# Mutating a nanobody against a bacterial peptidoglycan binding-like domain

The target, a bacterial peptidoglycan binding-like domain-containing protein: MLLSLKQTLNQDSPADPNDVLQVKKALIKTGHYDLPDYGLTPYPDTILFTAIKNFQKDSGLKVNGIICPHGKTIAKLNEELNKENPGVKSPIIRCPQCGGPHGGSKGDLCPDCDAKS

The starting nanobody: QVQLVESVGGLVQPGDSLRLSCAASGPIDDDYLFAWFRQVPGKEREFVSHIYGRHNTKYADSVEGRFTISRDSAKRTVYLQMNTLAPEDTAAYYCAATDDLLGYLHLPEAYTSWGQGTLVTVSS

Modelled complex:
Amino acid sequence: MLLSLKQTLNQDSPADPNDVLQVKKALIKTGHYDLPDYGLTPYPDTILFTAIKNFQKDSGLKVNGIICPHGKTIAKLNEELNKENPGVKSPIIRCPQCGGPHGGSKGDLCPDCDAKS
Amino acid sequence: QVQLVESVGGLVQPGDSLRLSCAASGPIDDDYLFAWFRQVPGKEREFVSHIYGRHNTKYADSVEGRFTISRDSAKRTVYLQMNTLAPEDTAAYYCAATDDLLGYLHLPEAYTSWGQGTLVTVSS
Repeated sequence: MLLSLKQTLNQDSPADPNDVLQVKKALIKTGHYDLPDYGLTPYPDTILFTAIKNFQKDSGLKVNGIICPHGKTIAKLNEELNKENPGVKSPIIRCPQCGGPHGGSKGDLCPDCDAKS
Repeated sequence: QVQLVESVGGLVQPGDSLRLSCAASGPIDDDYLFAWFRQVPGKEREFVSHIYGRHNTKYADSVEGRFTISRDSAKRTVYLQMNTLAPEDTAAYYCAATDDLLGYLHLPEAYTSWGQGTLVTVSS
């Protein structure tokens, strides 16, 4: 899923809580933010802005800790997210009985159909 | 609705290895956190490991270095490779999933989807 921000994310401005969560998730996927045991919060924190700067540095971008909705950092994040999940069209394995997708092997019934058979 | 089905567990000897798999179906994407929990009768479900994305992994202290969680996004399958098994690893193992990362992720309450569990027995 492509990252889209409602507001510029920087340390000195109010941030949209969903923007914060989406950037944190993105940076976990790129390896720049560690998922805490207590889970994510929708609040900007110093660890988040350090992670943004580290991502910018690793990507050859201006290291300012700022992500603009249409800037180079968000574009690079989306490029890297696509590499992590390259939109590879893996075969969707479908239940031969109901046609529903499942994570099993080709020809296997999905859990619902298997339980009833 | 996300559905999870664990592989058949087994009876093994101390020191053996066993690999569990968890097949996921339904509306699953890269934003899902997958976990393994285990439960010994009379005790609460205990966190074993979780994986977010392809590479962000965490382990309980009791299994770190022996167990490895991994994921095959193409097959929508999560694995738990269990090496150097000991009798204290005997438990029912559960696969779990959530797309909400706001909760305390070592607690079962953070997870919205669960497998039915599979028994692993390590002989004493």

The site combines helical target residues (L21, K25, I28 and K29) with the loop running from Y33 to P42 and a second loop around N85. The nanobody's CDR3 lies along the first loop, while CDR1 and CDR2 meet the helical surface and both loops between them. Residues are numbered sequentially along each chain, without an antibody numbering scheme.

All structures and changes in binding described here are predictions, not measurements. Every mutation is in the nanobody, and each candidate is compared with the template, the best design up to that point.

## D30Q + L101V

D30Q + L101V is predicted to be strongly damaging. In the template, D30 of CDR1 hydrogen-bonds to target N85. L101 of CDR3 packs against target K25 and L40 and forms a backbone hydrogen bond with L40. The candidate cannot be placed reliably on the target, so its contacts are unknown. The shorter, β-branched valine may fit poorly, but the mutations are not separated.

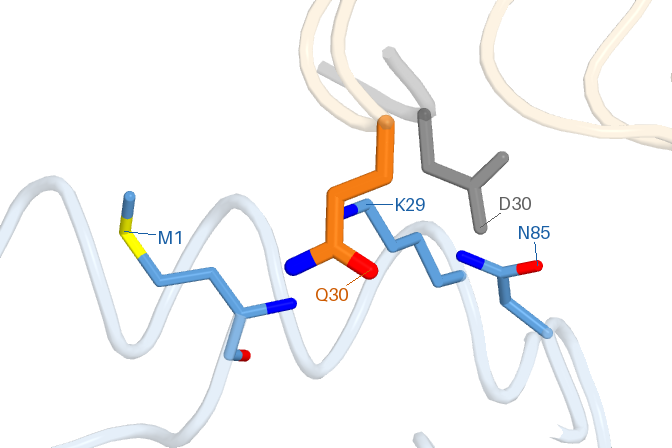
D30Q overlaid on the earlier pose near target M1, K29 and N85, with the old side chain gray, the new one orange and the target blue. In every panel, a dashed line is a polar contact in that particular model; only those that persist from model to model count as bonds in the text.

## L102Y + Y104K

The CDR3 pair L102Y + Y104K is predicted to be damaging. Y102 retains leucine's contact with target L21 but trades T41 for L40, and K104 keeps Y38 while losing D37. The pose shifts, and the nanobody loses Y52 packing on target K25, the K58 salt bridge to target D34 and the L105 backbone bond to target D37. Disturbance of these neighbouring contacts may explain the cost.

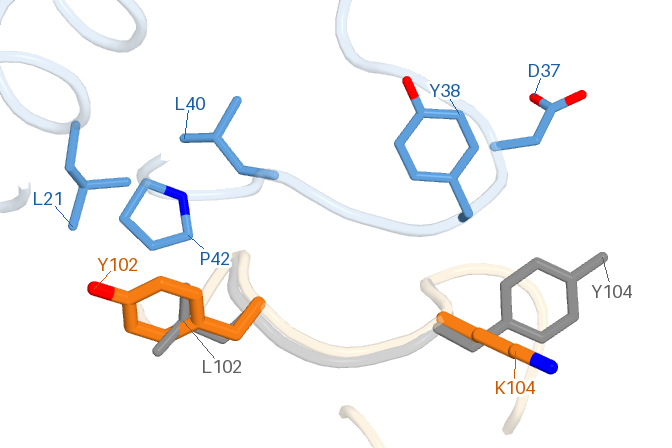
L102Y + Y104K with target L21, D37, Y38, L40 and P42, the old binder overlaid on the new pose.

## G103K

G103K, in CDR3, is predicted to be advantageous. Glycine and lysine both only graze target Y38 and G39. The pose shifts, taking L101 off target K25 and L105 off target G39. These contacts do not explain the gain, although replacing glycine could make the loop less flexible. K103 enters the template.

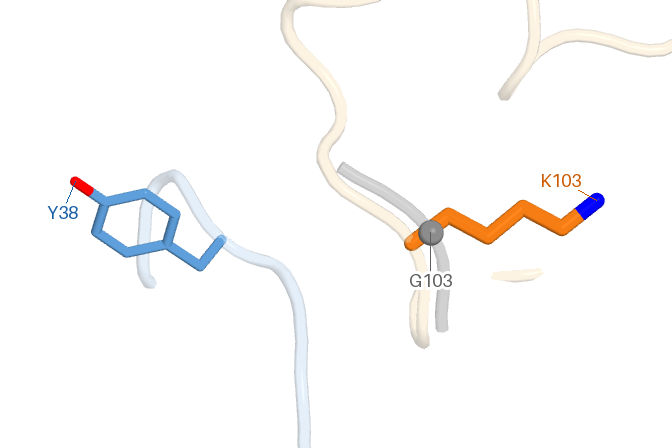
G103K beside target Y38, the old binder overlaid on the new pose.

## Y52L

For Y52L, the prediction is strongly damaging. The CDR2 tyrosine rests on target I28 and K29, whereas leucine contacts I28 and L35. The pose moves and L105 regains target G39, without compensating. A flat aromatic ring probably covers the isoleucine and the aliphatic stem of the lysine better than leucine can.

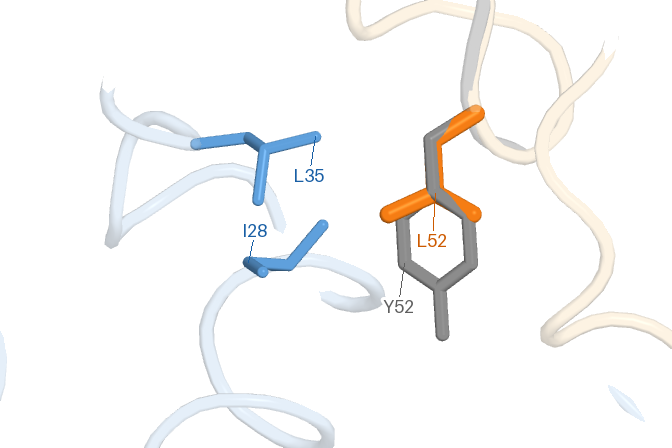
Y52L with target I28 and L35, the old binder overlaid on the new pose.

## D31T + L102G

Combining D31T with L102G is predicted to be strongly damaging. Neutral threonine cannot maintain the salt bridge from D31 in CDR1 to target K29, and glycine has no side chain to pack on target L21. Nanobody N56 and K58 also lose their polar links to target D34. The lost charge pair and the lost hydrophobic contact are both plausible causes.

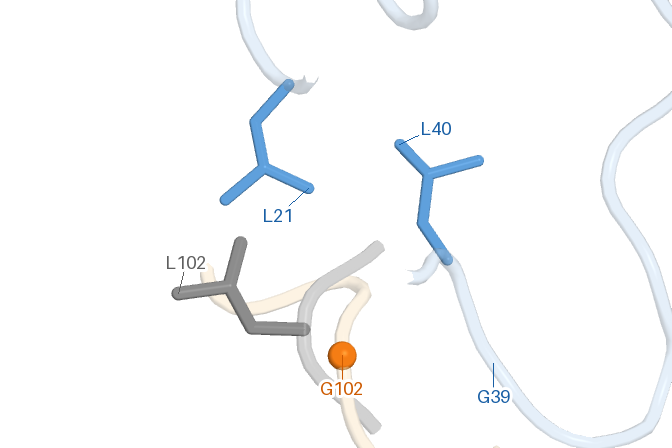
L102G with target L21, G39 and L40.

## R54Y + H106L

R54Y + H106L is predicted to be advantageous. In CDR2, arginine's hydrogen bond to the backbone of target E84 gives way to tyrosine packing on P86, and aromatic rings often sit well against proline. In CDR3, leucine packs on target D37 as histidine did. The pose shifts, restoring L105 to target G39, while N56 and K58 release target D34 and K58 loses its bond to the target L35 backbone. The new ring contact may outweigh these losses, though its contribution is not isolated. Both mutations are carried forward.

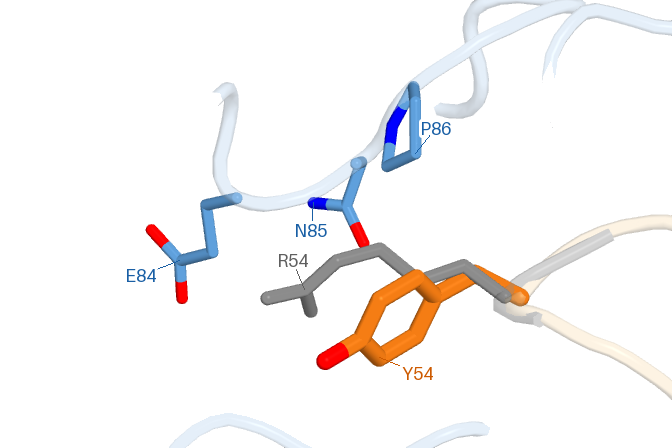
R54Y with target E84, N85 and P86, the old binder overlaid on the new pose.

## L33P + D99E

L33P + D99E is predicted to be strongly damaging. L33 in CDR1 and D99 in CDR3 have only marginal contact with target L35 and K25, respectively, and the candidate yields no dependable pose. Direct contacts offer little explanation. Proline restricts the backbone and removes an amide hydrogen, so it may disturb the structure supporting the loops.

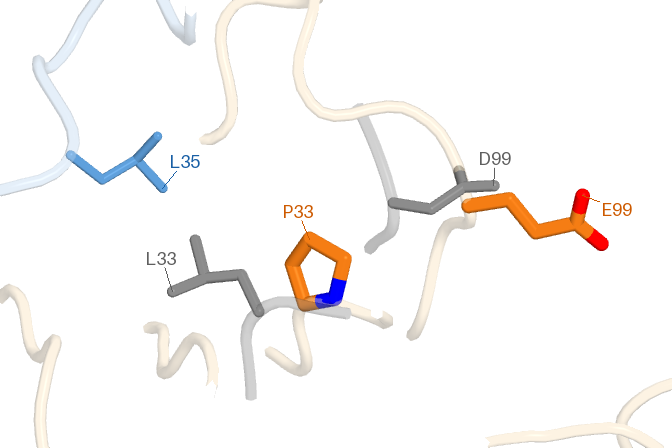
L33P + D99E near target L35.

## H55T + L102M

The prediction for H55T + L102M is advantageous. H55 in CDR2 packs on target N85 and V88 and hydrogen-bonds to the P86 backbone, whereas the smaller threonine sits against G87 and V88. M102 preserves the contact with target L21 and also reaches P42. A flexible, unbranched side chain plausibly bridges these nonpolar residues well, but either mutation could supply the gain. Both join the template.

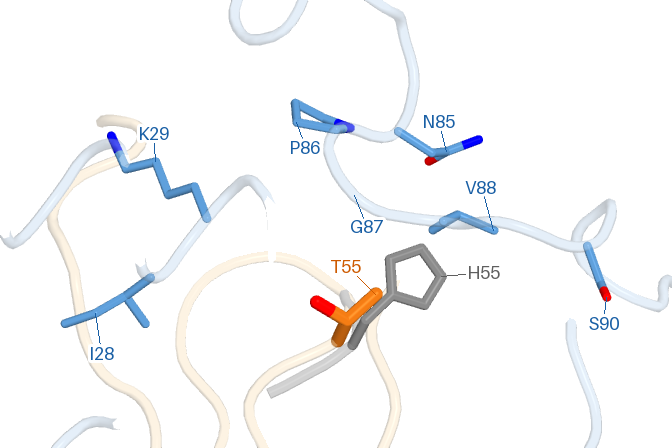
H55T with target I28, K29, N85, P86, G87, V88 and S90.

## D30S

D30S is predicted to be tolerated, with essentially no change in binding. Position 30 now hydrogen-bonds to target K29 through its backbone. Serine keeps that bond and adds one from its side chain, which perhaps only offsets the loss of a negative charge near the lysine. The template retains D30.

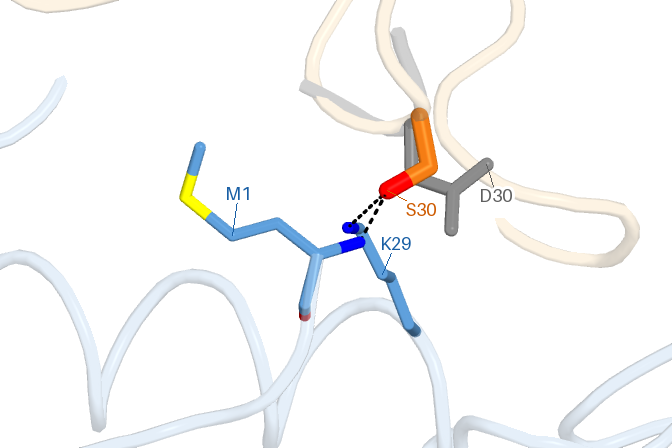
D30S with target M1 and K29.

## L101S + K103L

Together, L101S + K103L are predicted to be strongly damaging. Serine makes no persistent target contact, giving up both the packing and the backbone bond of L101 with target L40. L103 lacks the backbone bond to target G39 that K103 forms in this template. M102 moves from target L21 and P42 to L40, and Y104 leaves target D37. The pattern suggests that CDR3 slips out of alignment with the target loop.

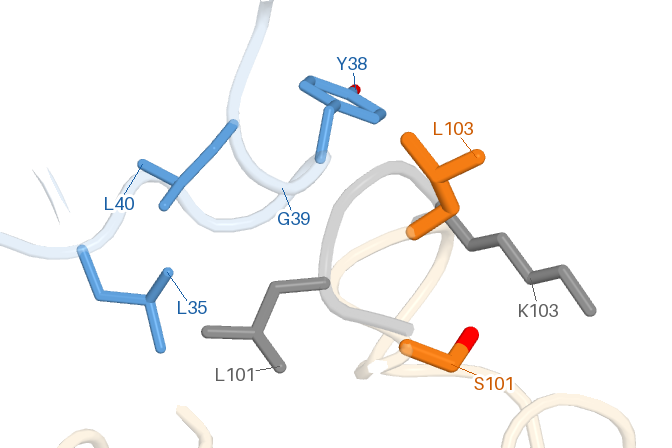
L101S + K103L with target L35, Y38, G39 and L40.

## Y54G + L101F

Y54G + L101F is predicted to be damaging. Glycine removes the ring that now covers target N85, P86 and V88, and T55 also loses V88 as the pose shifts. F101 keeps leucine's interactions with target L40 and adds packing on K25 and L35. Release of the second target loop is the more evident loss, although phenylalanine may contribute by displacing the nanobody.

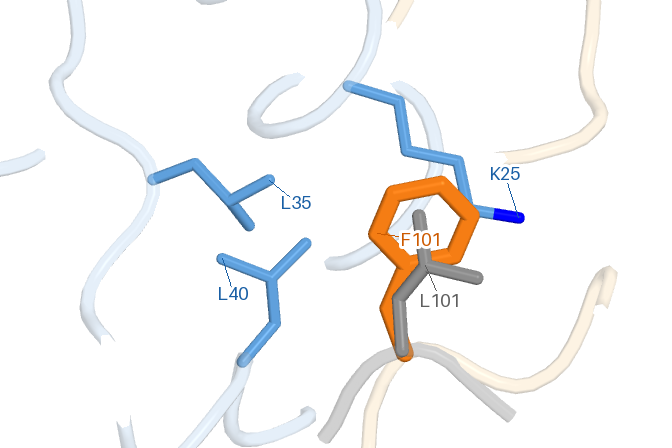
L101F with target K25, L35 and L40.

## M102L + L105Y

The CDR3 combination M102L + L105Y is predicted to be strongly damaging. Returning to leucine at 102 keeps target L21 but gives up P42. Y105 reproduces leucine's packing on target L35 and G39 and its backbone bond to D37. Elsewhere, Y52 loses target K25, while L33 gains target L35 and N56 bonds to target D34. These modest changes do not clearly account for so large a cost, and the larger ring at 105 may be crowded.

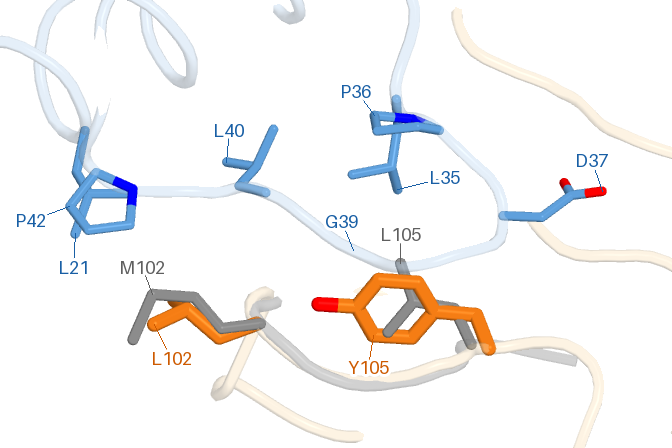
M102L + L105Y with target L21, L35, P36, D37, G39, L40 and P42.

## L101N

On its own, L101N is predicted to be strongly damaging. Asparagine is close to leucine in size but polar, and it loses the backbone bond to target L40 and nearly all the packing. M102 leaves target L21 and P42 for L35, K103 loses its backbone bond to target G39, and D30 picks up target M1. A well-fitted hydrophobic side chain at 101 appears to hold the adjoining CDR3 residues in place.

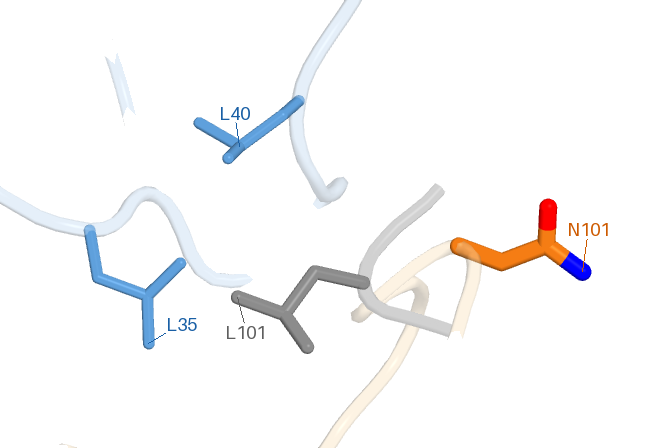
L101N with target L35 and L40.

## K58R + L106T

K58R + L106T is predicted to be tolerated, leaving binding about the same. Arginine preserves the packing and salt bridge of CDR2's K58 with target D37, as expected of another long, positive side chain. T106 only brushes that aspartate and Y104 loses contact with it, suggesting that this packing matters little. The template is unchanged.

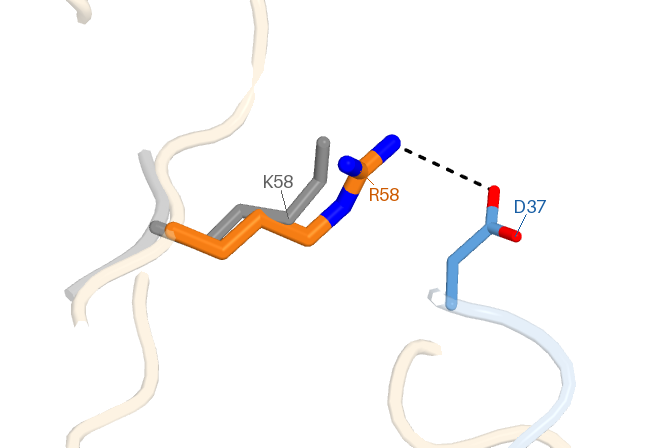
K58R with target D37.

## Y52W + L105Y

Y52W + L105Y is predicted to be strongly damaging. Tryptophan keeps the tyrosine's current contacts with target K25, I28 and K29 and adds L35, while Y105 again matches the contacts of leucine. However, Y54 loses target N85 and P86. Extra bulk may push CDR2 away from that loop. Because L105Y also occurs in an earlier damaging pair, the cost cannot be assigned to tryptophan alone.

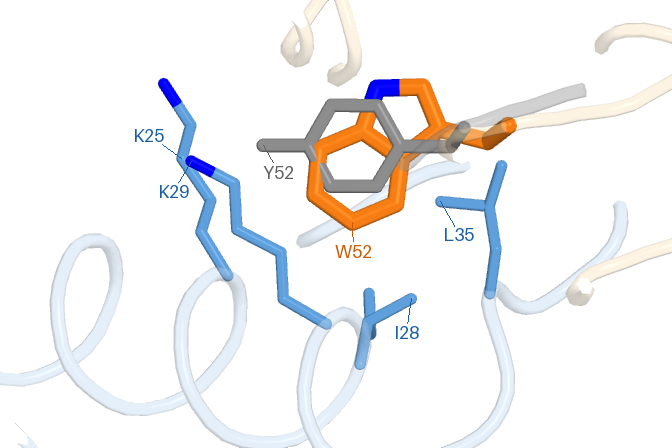
Y52W with target K25, I28, K29 and L35.

## K58R + Y104D

In the prediction, K58R + Y104D is tolerated and makes little difference. R58 maintains the salt bridge to target D37, while D104 gives up most of tyrosine's packing on target D37 and Y38. M102 gains target L40 and L105 loses target G39. The ring at 104 appears dispensable, at least alongside R58. Neither mutation is kept.

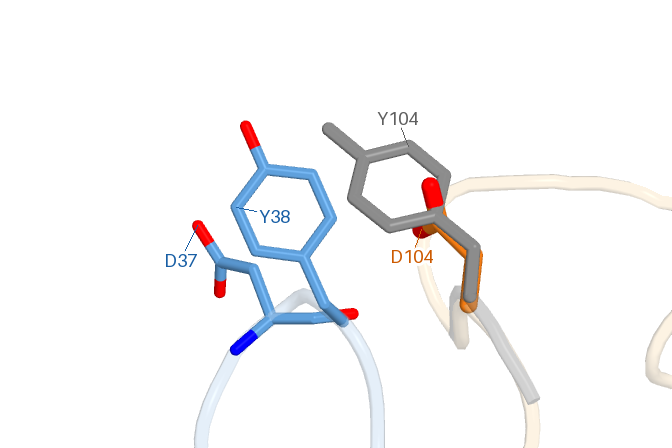
Y104D with target D37 and Y38.

## Y52Q + M102A

Y52Q + M102A is predicted to be strongly damaging. Glutamine replaces the ring lying on target K25, I28 and K29, and alanine is probably too short to span target L21 and P42. No reliable pose emerges, so the new contacts are uncertain. Reducing nonpolar surface in CDR2 and CDR3 at once is a likely cause.

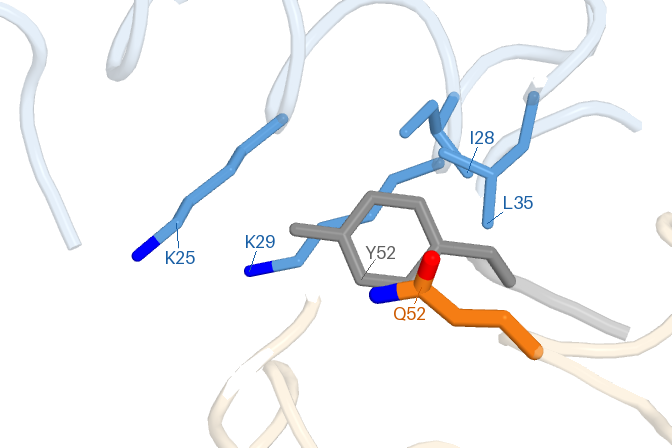
Y52Q with target K25, I28, K29 and L35.

## D31Q + N56M

The pair D31Q + N56M is predicted to be damaging. Glutamine forfeits the salt bridge to target K29 and lies only loosely against Q22, K25 and K29. In CDR2, M56 extends asparagine's packing on target I28 to D34 and L35, while L105 loses target G39. As with D31T, the missing charge is a plausible cause, though neither mutation at 31 is tested alone.

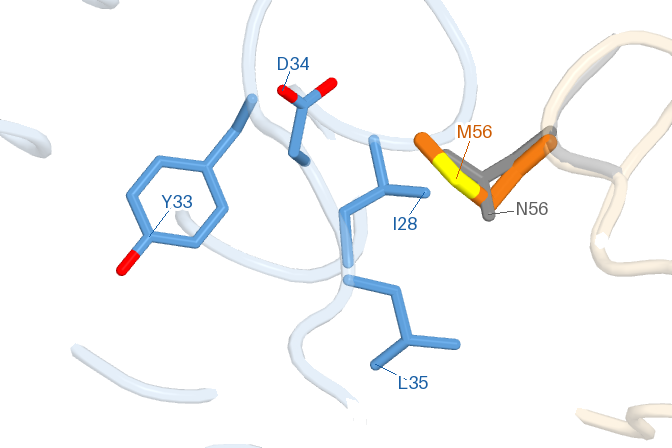
N56M with target I28, Y33, D34 and L35.

## The resulting design

The best design carries R54Y + H55T + L102M + G103K + H106L. It is predicted to bind far better than the starting nanobody, and its interface is modelled with confidence.

Its sequence: QVQLVESVGGLVQPGDSLRLSCAASGPIDDDYLFAWFRQVPGKEREFVSHIYGYTNTKYADSVEGRFTISRDSAKRTVYLQMNTLAPEDTAAYYCAATDDLMKYLLLPEAYTSWGQGTLVTVSS

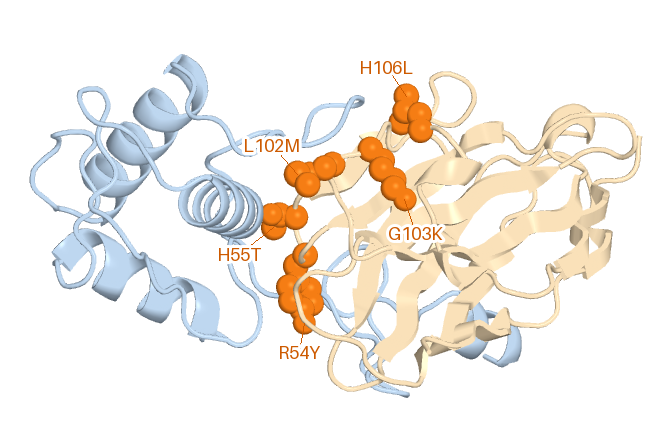
The final complex, with the target pale blue, the binder pale orange and the side chains that differ from the start as orange spheres.

## What the target wants from a binder

The predictions favor a CDR3 that follows the target loop through backbone hydrogen bonds, from nanobody L101 to target L40, K103 to G39 and L105 to D37. They favor leucine at 101 and 105, lysine over glycine at 103, and methionine at 102 to span target L21 and P42. Positions 104 and 106 appear more permissive.

In CDR2, the favored arrangement has Y52 across target K25, I28 and K29, with Y54 and T55 against the loop from N85 to V88. Complementary charges flank this packing: aspartate at 31 for target K29, and lysine or arginine at 58 for target D37. Position 30 accepts aspartate or serine.

The clearest changes to avoid, each tested alone, are leucine at 52 and a polar asparagine at 101. Paired mutations also argue against very small residues at 54 or 102, a neutral residue at 31, tyrosine at 105 and L33P + D99E. Larger side chains that add contacts bring no predicted gain in the candidates where neighbouring residues lose theirs.